Researcher: How does this minibinder sit on its target, the lysozyme inhibitor LprI-like N-terminal domain-containing protein from Methylocella silvestris?

Target: MRPLIVALSLFAALSGMTARAEDCGAAATQAAINDCANTALKNTDAELNAIYRSLIGRLKNSDDSRQSLIAAQRAWLQFRDGECAFAASSVKDGSIYPTIVANCRNALTADRVKALGVYLNCAEGDMGCPVPPK

Starting design: GYVEEAEALAVEAAEKAQAFFAPNPKNALYLRMAEINLGDLYELVANGDPDRKKGESYYKDLQYLFRNSPELLDLADRLYAVFQRQAREILGE

Predicted complex (target, then binder):
Amino acid sequence: MRPLIVALSLFAALSGMTARAEDCGAAATQAAINDCANTALKNTDAELNAIYRSLIGRLKNSDDSRQSLIAAQRAWLQFRDGECAFAASSVKDGSIYPTIVANCRNALTADRVKALGVYLNCAEGDMGCPVPPK
Amino acid sequence: GYVEEAEALAVEAAEKAQAFFAPNPKNALYLRMAEINLGDLYELVANGDPDRKKGESYYKDLQYLFRNSPELLDLADRLYAVFQRQAREILGE
């Protein structure tokens, strides 16, 4: 959790806490762990999709830049899925395989959220920002 | 017999897995998965269930989870061997 404040961290934890794959250890079966890990990935995917849609919207009048972002995101998704297939390859026939894959994808997806978030939240006057301000 | 041998191996493996994984809190999920898969492989033996696909799946999990401990790998190998011997007898092979 980022250093959000606070005495009110309890409210943030109750309302905004996303299941992390590491948080799935309370489950009683491997199937429940797998489902928990997939849910954590779905939550991070939703966060990425929201940031991505915001960036696409900022580029509505910039066709070349918008197509470049679309292409970059497609390439990144292929990288994520290929990397995680490799990282989990030794356990492909194991019952933990869905957790190992989902955790890998979740970590890479969280990194992509941060990277795209930088573009969405450029400082005013940043000449390196690839999108116009809101 | 098979059940007593499998129980002894699974218990020893669970105890040693606790010692191996517990020092690093980031391993809590790996320890939990090891406990579950050791238990599931033991349960195949205890119930006389010769389902080789399940047994192989649990064994692959344990090989992955224990890959950095030769001692834990040996216990997983021996537990899986008990399952395989029992399965062969049940299936008449």

Modeller: The structures and outcomes here are all computed predictions, not measurements. On binder helix 2, Leu29, Met33 and Ile36 gather around target Ile33, while Asn37 hydrogen-bonds to target Gln30 and Ser95. On helix 3, Ser57, Lys60 and Asp61 meet the target's Asp93 to Ser95 loop, and Tyr64 and Leu65 rest against target Ile96.

Researcher: What does the binder swap M33V do?

Modeller: It ranks far lower. Met33 reaches target Gln30, Ile33, Ile96 and Thr99, whereas the valine mutant has no reliable placement. A short, branched side chain probably cannot span that largely nonpolar patch.

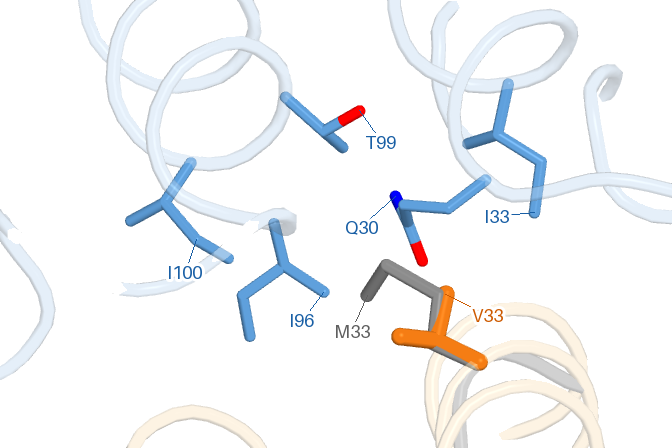
M33V on the earlier pose, with the old side chain gray, the new one orange, and target Gln30, Ile33, Ile96, Thr99 and Ile100 blue. These views use one predicted model apiece and draw its polar contacts as dashes; some don't hold up in repeat predictions, and the text doesn't count them.

Researcher: And L29F+R32A+D61P+L65V?

Modeller: The calculation strongly disfavors it and finds no dependable pose. Binder Leu29 lay against target Cys24 and Ile33, and Leu65 against Ile96. Alanine and proline lack the groups with which Arg32 and Asp61 hydrogen-bonded to target backbone, and proline may also distort helix 3.

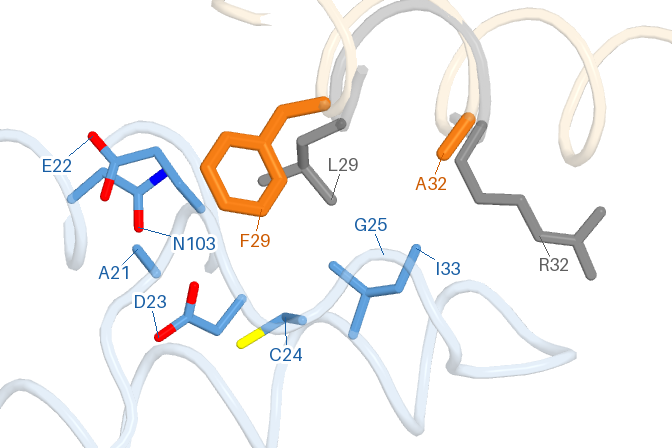
L29F and R32A on the earlier pose, near target Cys24, Gly25 and Ile33.

Researcher: What about Y64Q alone?

Modeller: Predicted affinity is lower. Tyrosine covered target Val91, Ile96 and Ile100. Of those, glutamine keeps only Val91, though it hydrogen-bonds to the Val91 and Lys92 backbone. The binder shifts, and its Asp61 loses the bond to target Ile96. New contacts elsewhere apparently cannot replace the ring's hydrophobic packing.

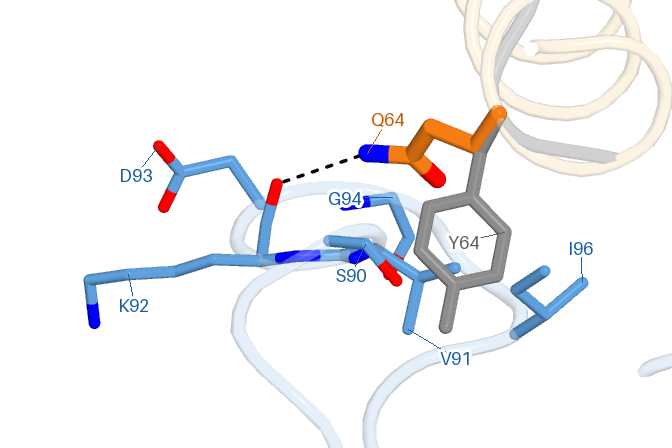
Y64Q near target Val91, Lys92 and Ile96, with the old binder laid onto the new pose.

Researcher: How does L29V+S57N+D61Y+Y64W fare?

Modeller: The modelled interface deteriorates. In a shifted pose, binder Val29 trades target Ile33 for Asn103, and Asn57 lets go of the loop. Tyr61 retains only the Ser95 backbone bond from aspartate's hydrogen-bond network, and Trp64 leaves target Ile96 while bonding to the Ala87 backbone. These losses seem to outweigh a new salt bridge from binder Lys26 to target Asp111.

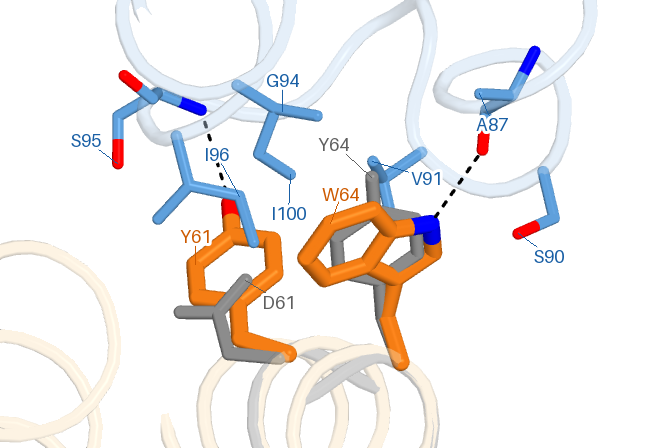
D61Y and Y64W near target Ala87, Val91, Ser95 and Ile96, with the old binder laid onto the new pose.

Researcher: And Y30L+K60F+D61N+Y64E?

Modeller: This mutant ranks far lower, without a trustworthy pose. Binder Tyr30 only grazed target Ile100, but Lys60 lay against Asp93 and Asp61 held the loop. Glutamate at 64 would also bring charge to a hydrophobic patch, though no swap can be singled out.

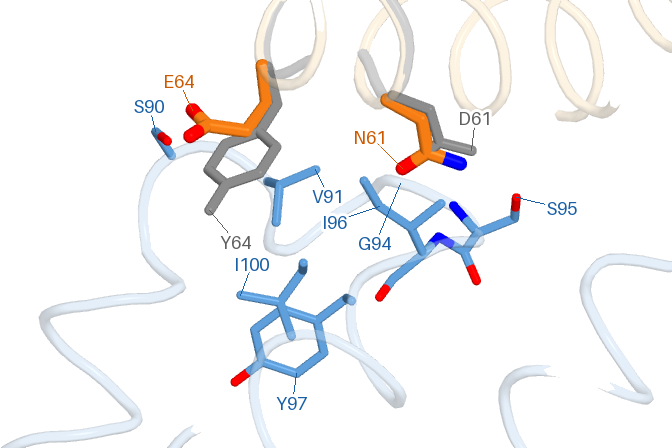
D61N and Y64E on the earlier pose, near target Val91, Ser95, Ile96 and Ile100.

Researcher: What happens with Y58W?

Modeller: It is favored by the calculation and becomes the running best. Either ring at this helix 3 position only brushes target Ser95, so the contacts do not explain the gain.

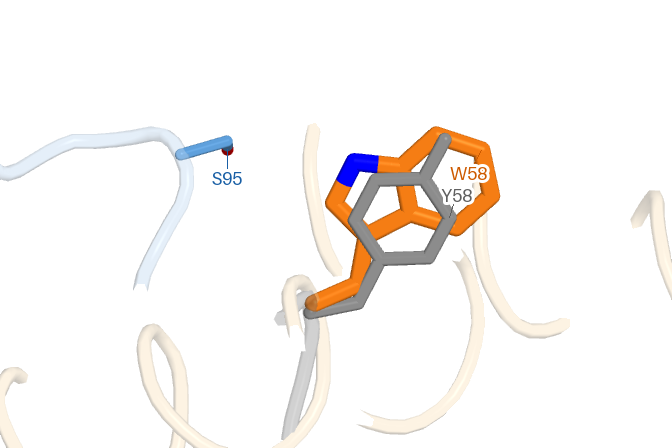
Y58W beside target Ser95.

Researcher: And A22G+S57A+W58Y+N68G?

Modeller: It ranks about level and is not kept. Binder Ala57 gives up serine's hydrogen bonds to the backbone of target Asp93 and Ser95, suggesting they are dispensable. Position 58 still skims Ser95, while 22 and 68 make no lasting contact.

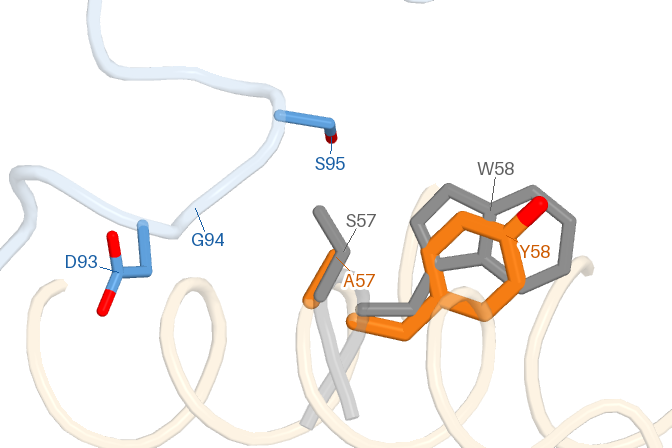
S57A and W58Y beside target Asp93, Gly94 and Ser95.

Researcher: What about F21L+N47K+E56Y+S57A?

Modeller: Predicted affinity is higher, making this the running best. On helix 3, Tyr56 packs against target Asp93, where glutamate had no stable contact, and Ala57 replaces serine's hydrogen bonds with packing against Gly94. Removing a negative charge near an aspartate may help. Binder positions 21 and 47 stay off the interface, but their contribution cannot be excluded.

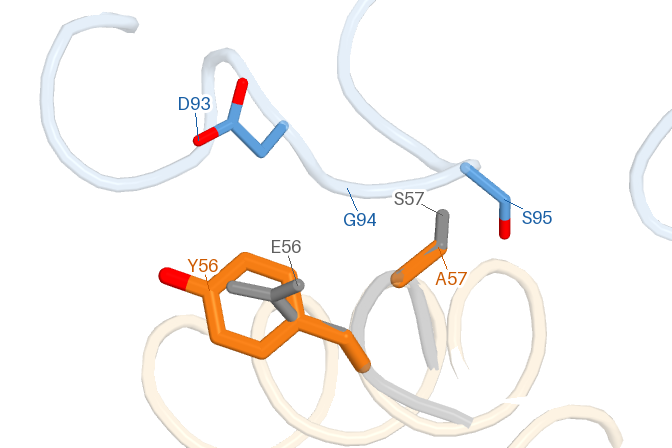
S57A and E56Y beside target Asp93, Gly94 and Ser95, with the old binder laid onto the new pose.

Researcher: How does W58Y do on that background?

Modeller: The ranking is essentially unchanged, so Trp58 stays. Both rings make only glancing contact with target Ser95, and a regained hydrogen bond from binder Asn37 to that serine brings no evident benefit.

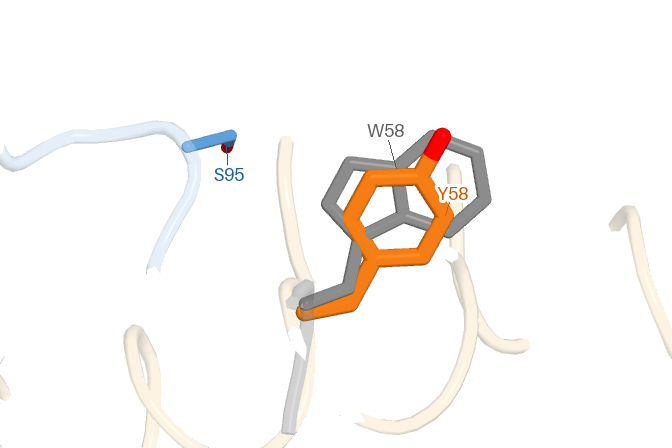
W58Y beside target Ser95.

Researcher: And V11M+I36H+Y42Q?

Modeller: It is disfavored by the calculation. On helix 2, His36 keeps isoleucine's contact with target Thr29 and adds Ala28. Binder Met11 newly meets target Leu4, and Gln42 grazes Arg2. These added contacts leave the decline unexplained.

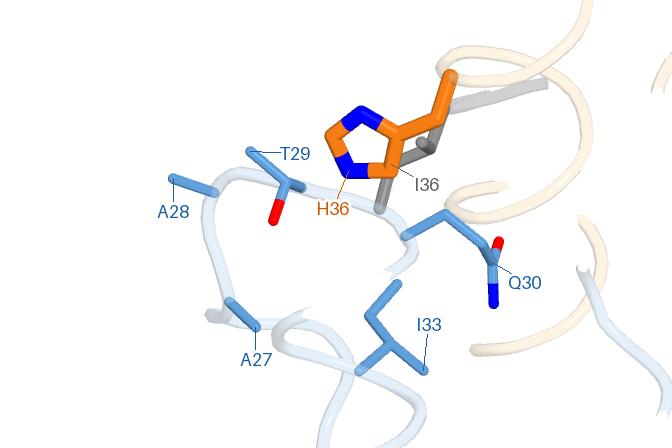
I36H near target Ala28, Thr29 and Ile33.

Researcher: What does N68G do alone?

Modeller: Predicted affinity stays about the same, and the swap is not carried forward. Neither residue at this binder loop position engages the target consistently.

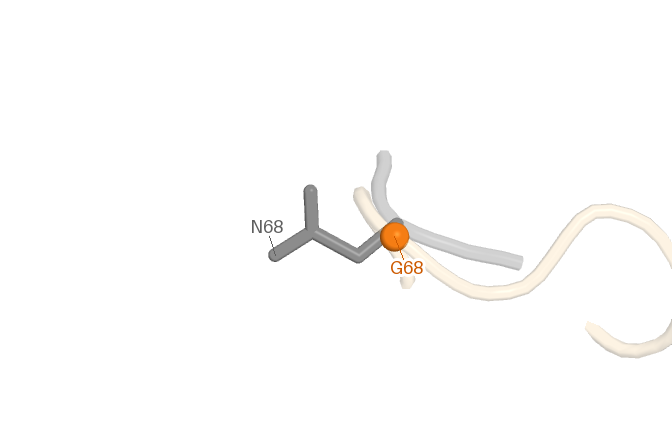
N68G, with no target residue near enough to draw.

Researcher: And M33Q+K60L+L65N?

Modeller: It ranks far lower, with no convincing pose. Binder Met33 and Leu65 both pressed against target Ile96, and polar amides probably suit that surface poorly. Leucine at 60 also removes a positive charge beside target Asp93.

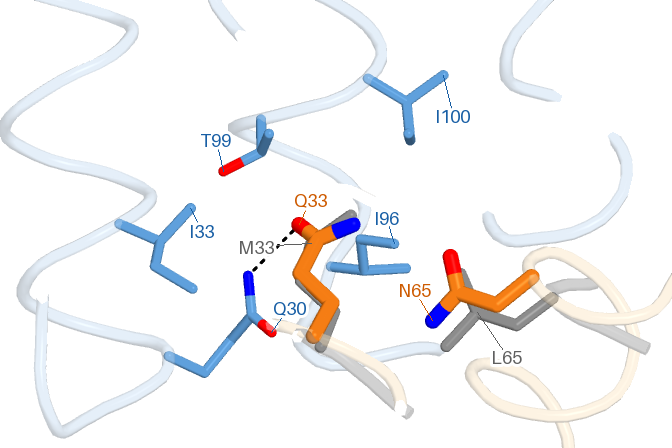
M33Q and L65N near target Gln30, Ile33, Ile96 and Thr99.

Researcher: What about A28E+R32K+E43Y+L65A?

Modeller: Predicted affinity is much lower, and the placement is uncertain. Binder positions 28 and 43 had no regular target partner. Lysine may not reproduce Arg32's hydrogen bonding to the backbone of target Ala27, and alanine may fall short of Ile96, which Leu65 reached.

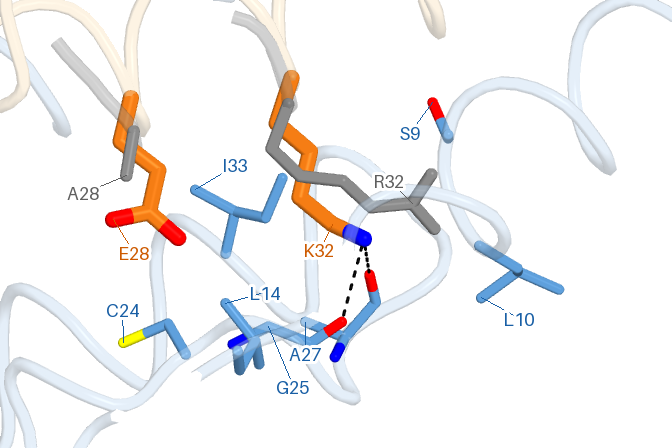
R32K and A28E near target Cys24, Gly25, Ala27 and Ile33.

Researcher: How does A22G+W58Y+L62F fare?

Modeller: The modelled interface improves, and this becomes the running best. Binder Tyr58 now packs against target Ser95, which tryptophan only brushed, and Asn37 regains its bond to that serine. Since W58Y alone was neutral, Gly22 or Phe62 probably contributes. Neither steadily touches the target, so they may adjust how the binder's helices settle.

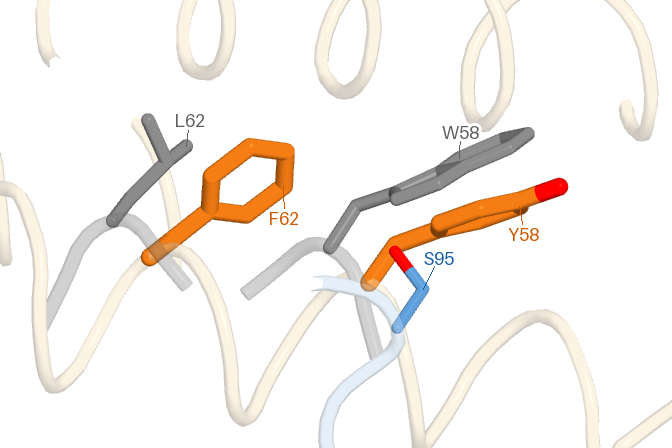
W58Y and L62F with target Ser95.

Researcher: And L29T+Y58F+D61H?

Modeller: The modelled interface deteriorates sharply. The pose moves, binder Thr29 loses target Ile33, and Phe58 leaves Ser95. His61 stays on the loop but lacks aspartate's bonds to the Ser95 side chain and Ile96 backbone. Binder Asn37 loses its hydrogen bonds too, suggesting that the polar network depends on precise positioning.

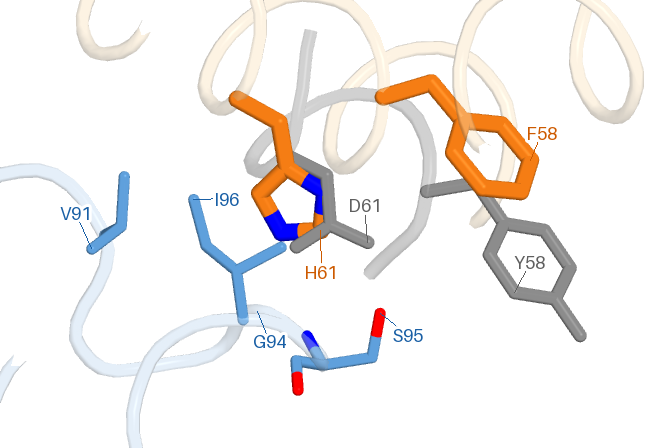
D61H and Y58F near target Gly94, Ser95 and Ile96.

Researcher: What about E7T+M33L+D61E+L65I?

Modeller: It is strongly disfavored, and no reliable pose emerges. Threonine cannot keep the salt bridge from binder Glu7, on helix 1, to target Arg2. The other swaps preserve chemical character but alter length or branching around target Ile96, so shape may matter as well.

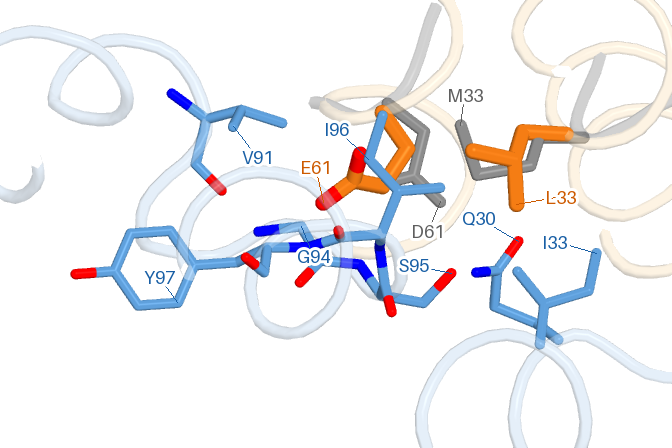
D61E and M33L on the earlier pose, near target Gln30, Ile33, Ser95 and Ile96.

Researcher: Which design ranks highest overall?

Modeller: The one carrying F21L+A22G+N47K+E56Y+S57A+L62F, with position 58 back to tyrosine. It ranks far higher than the start, and its interface is predicted with confidence.

Final design: GYVEEAEALAVEAAEKAQAFLGPNPKNALYLRMAEINLGDLYELVAKGDPDRKKGYAYYKDFQYLFRNSPELLDLADRLYAVFQRQAREILGE

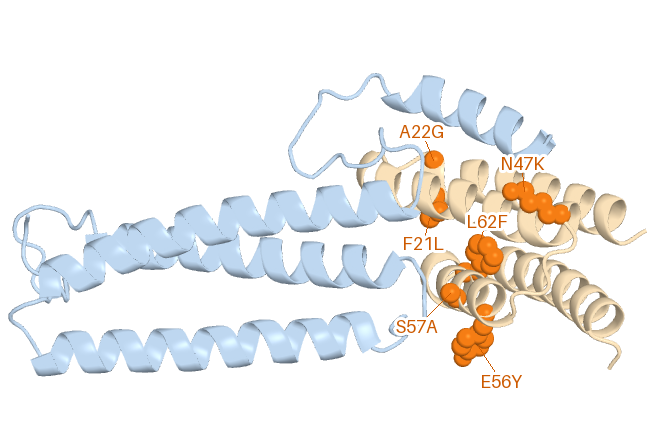
The final complex, with the target pale blue, the binder pale orange, and side chains that differ from the start as orange spheres.

Researcher: So what does this target want from a binder?

Modeller: The predictions favor hydrophobic cover over target Ile33, Val91, Ile96 and Ile100, supplied by a long, flexible Met33, an aromatic Tyr64, and leucines at 29 and 65. Of these, only Met33 and Tyr64 are supported by isolated swaps.

They also favor a short, acidic Asp61 bonding to target Ser95 and the Ile96 backbone, an Asn37 amide bridging target Gln30 and Ser95, and Arg32 reaching the backbone of target Gly25 and Ala27. Along the target's Asp93 to Ser95 loop, aromatic Tyr56 and Tyr58, small Ala57 and basic Lys60 provide packing, and position 58 also accepts tryptophan.

The predictions argue against shortening the hydrophobic side chains or making them polar, and against replacing Asp61 or Leu65: every mutant that changes either ranks lower, although always alongside other swaps.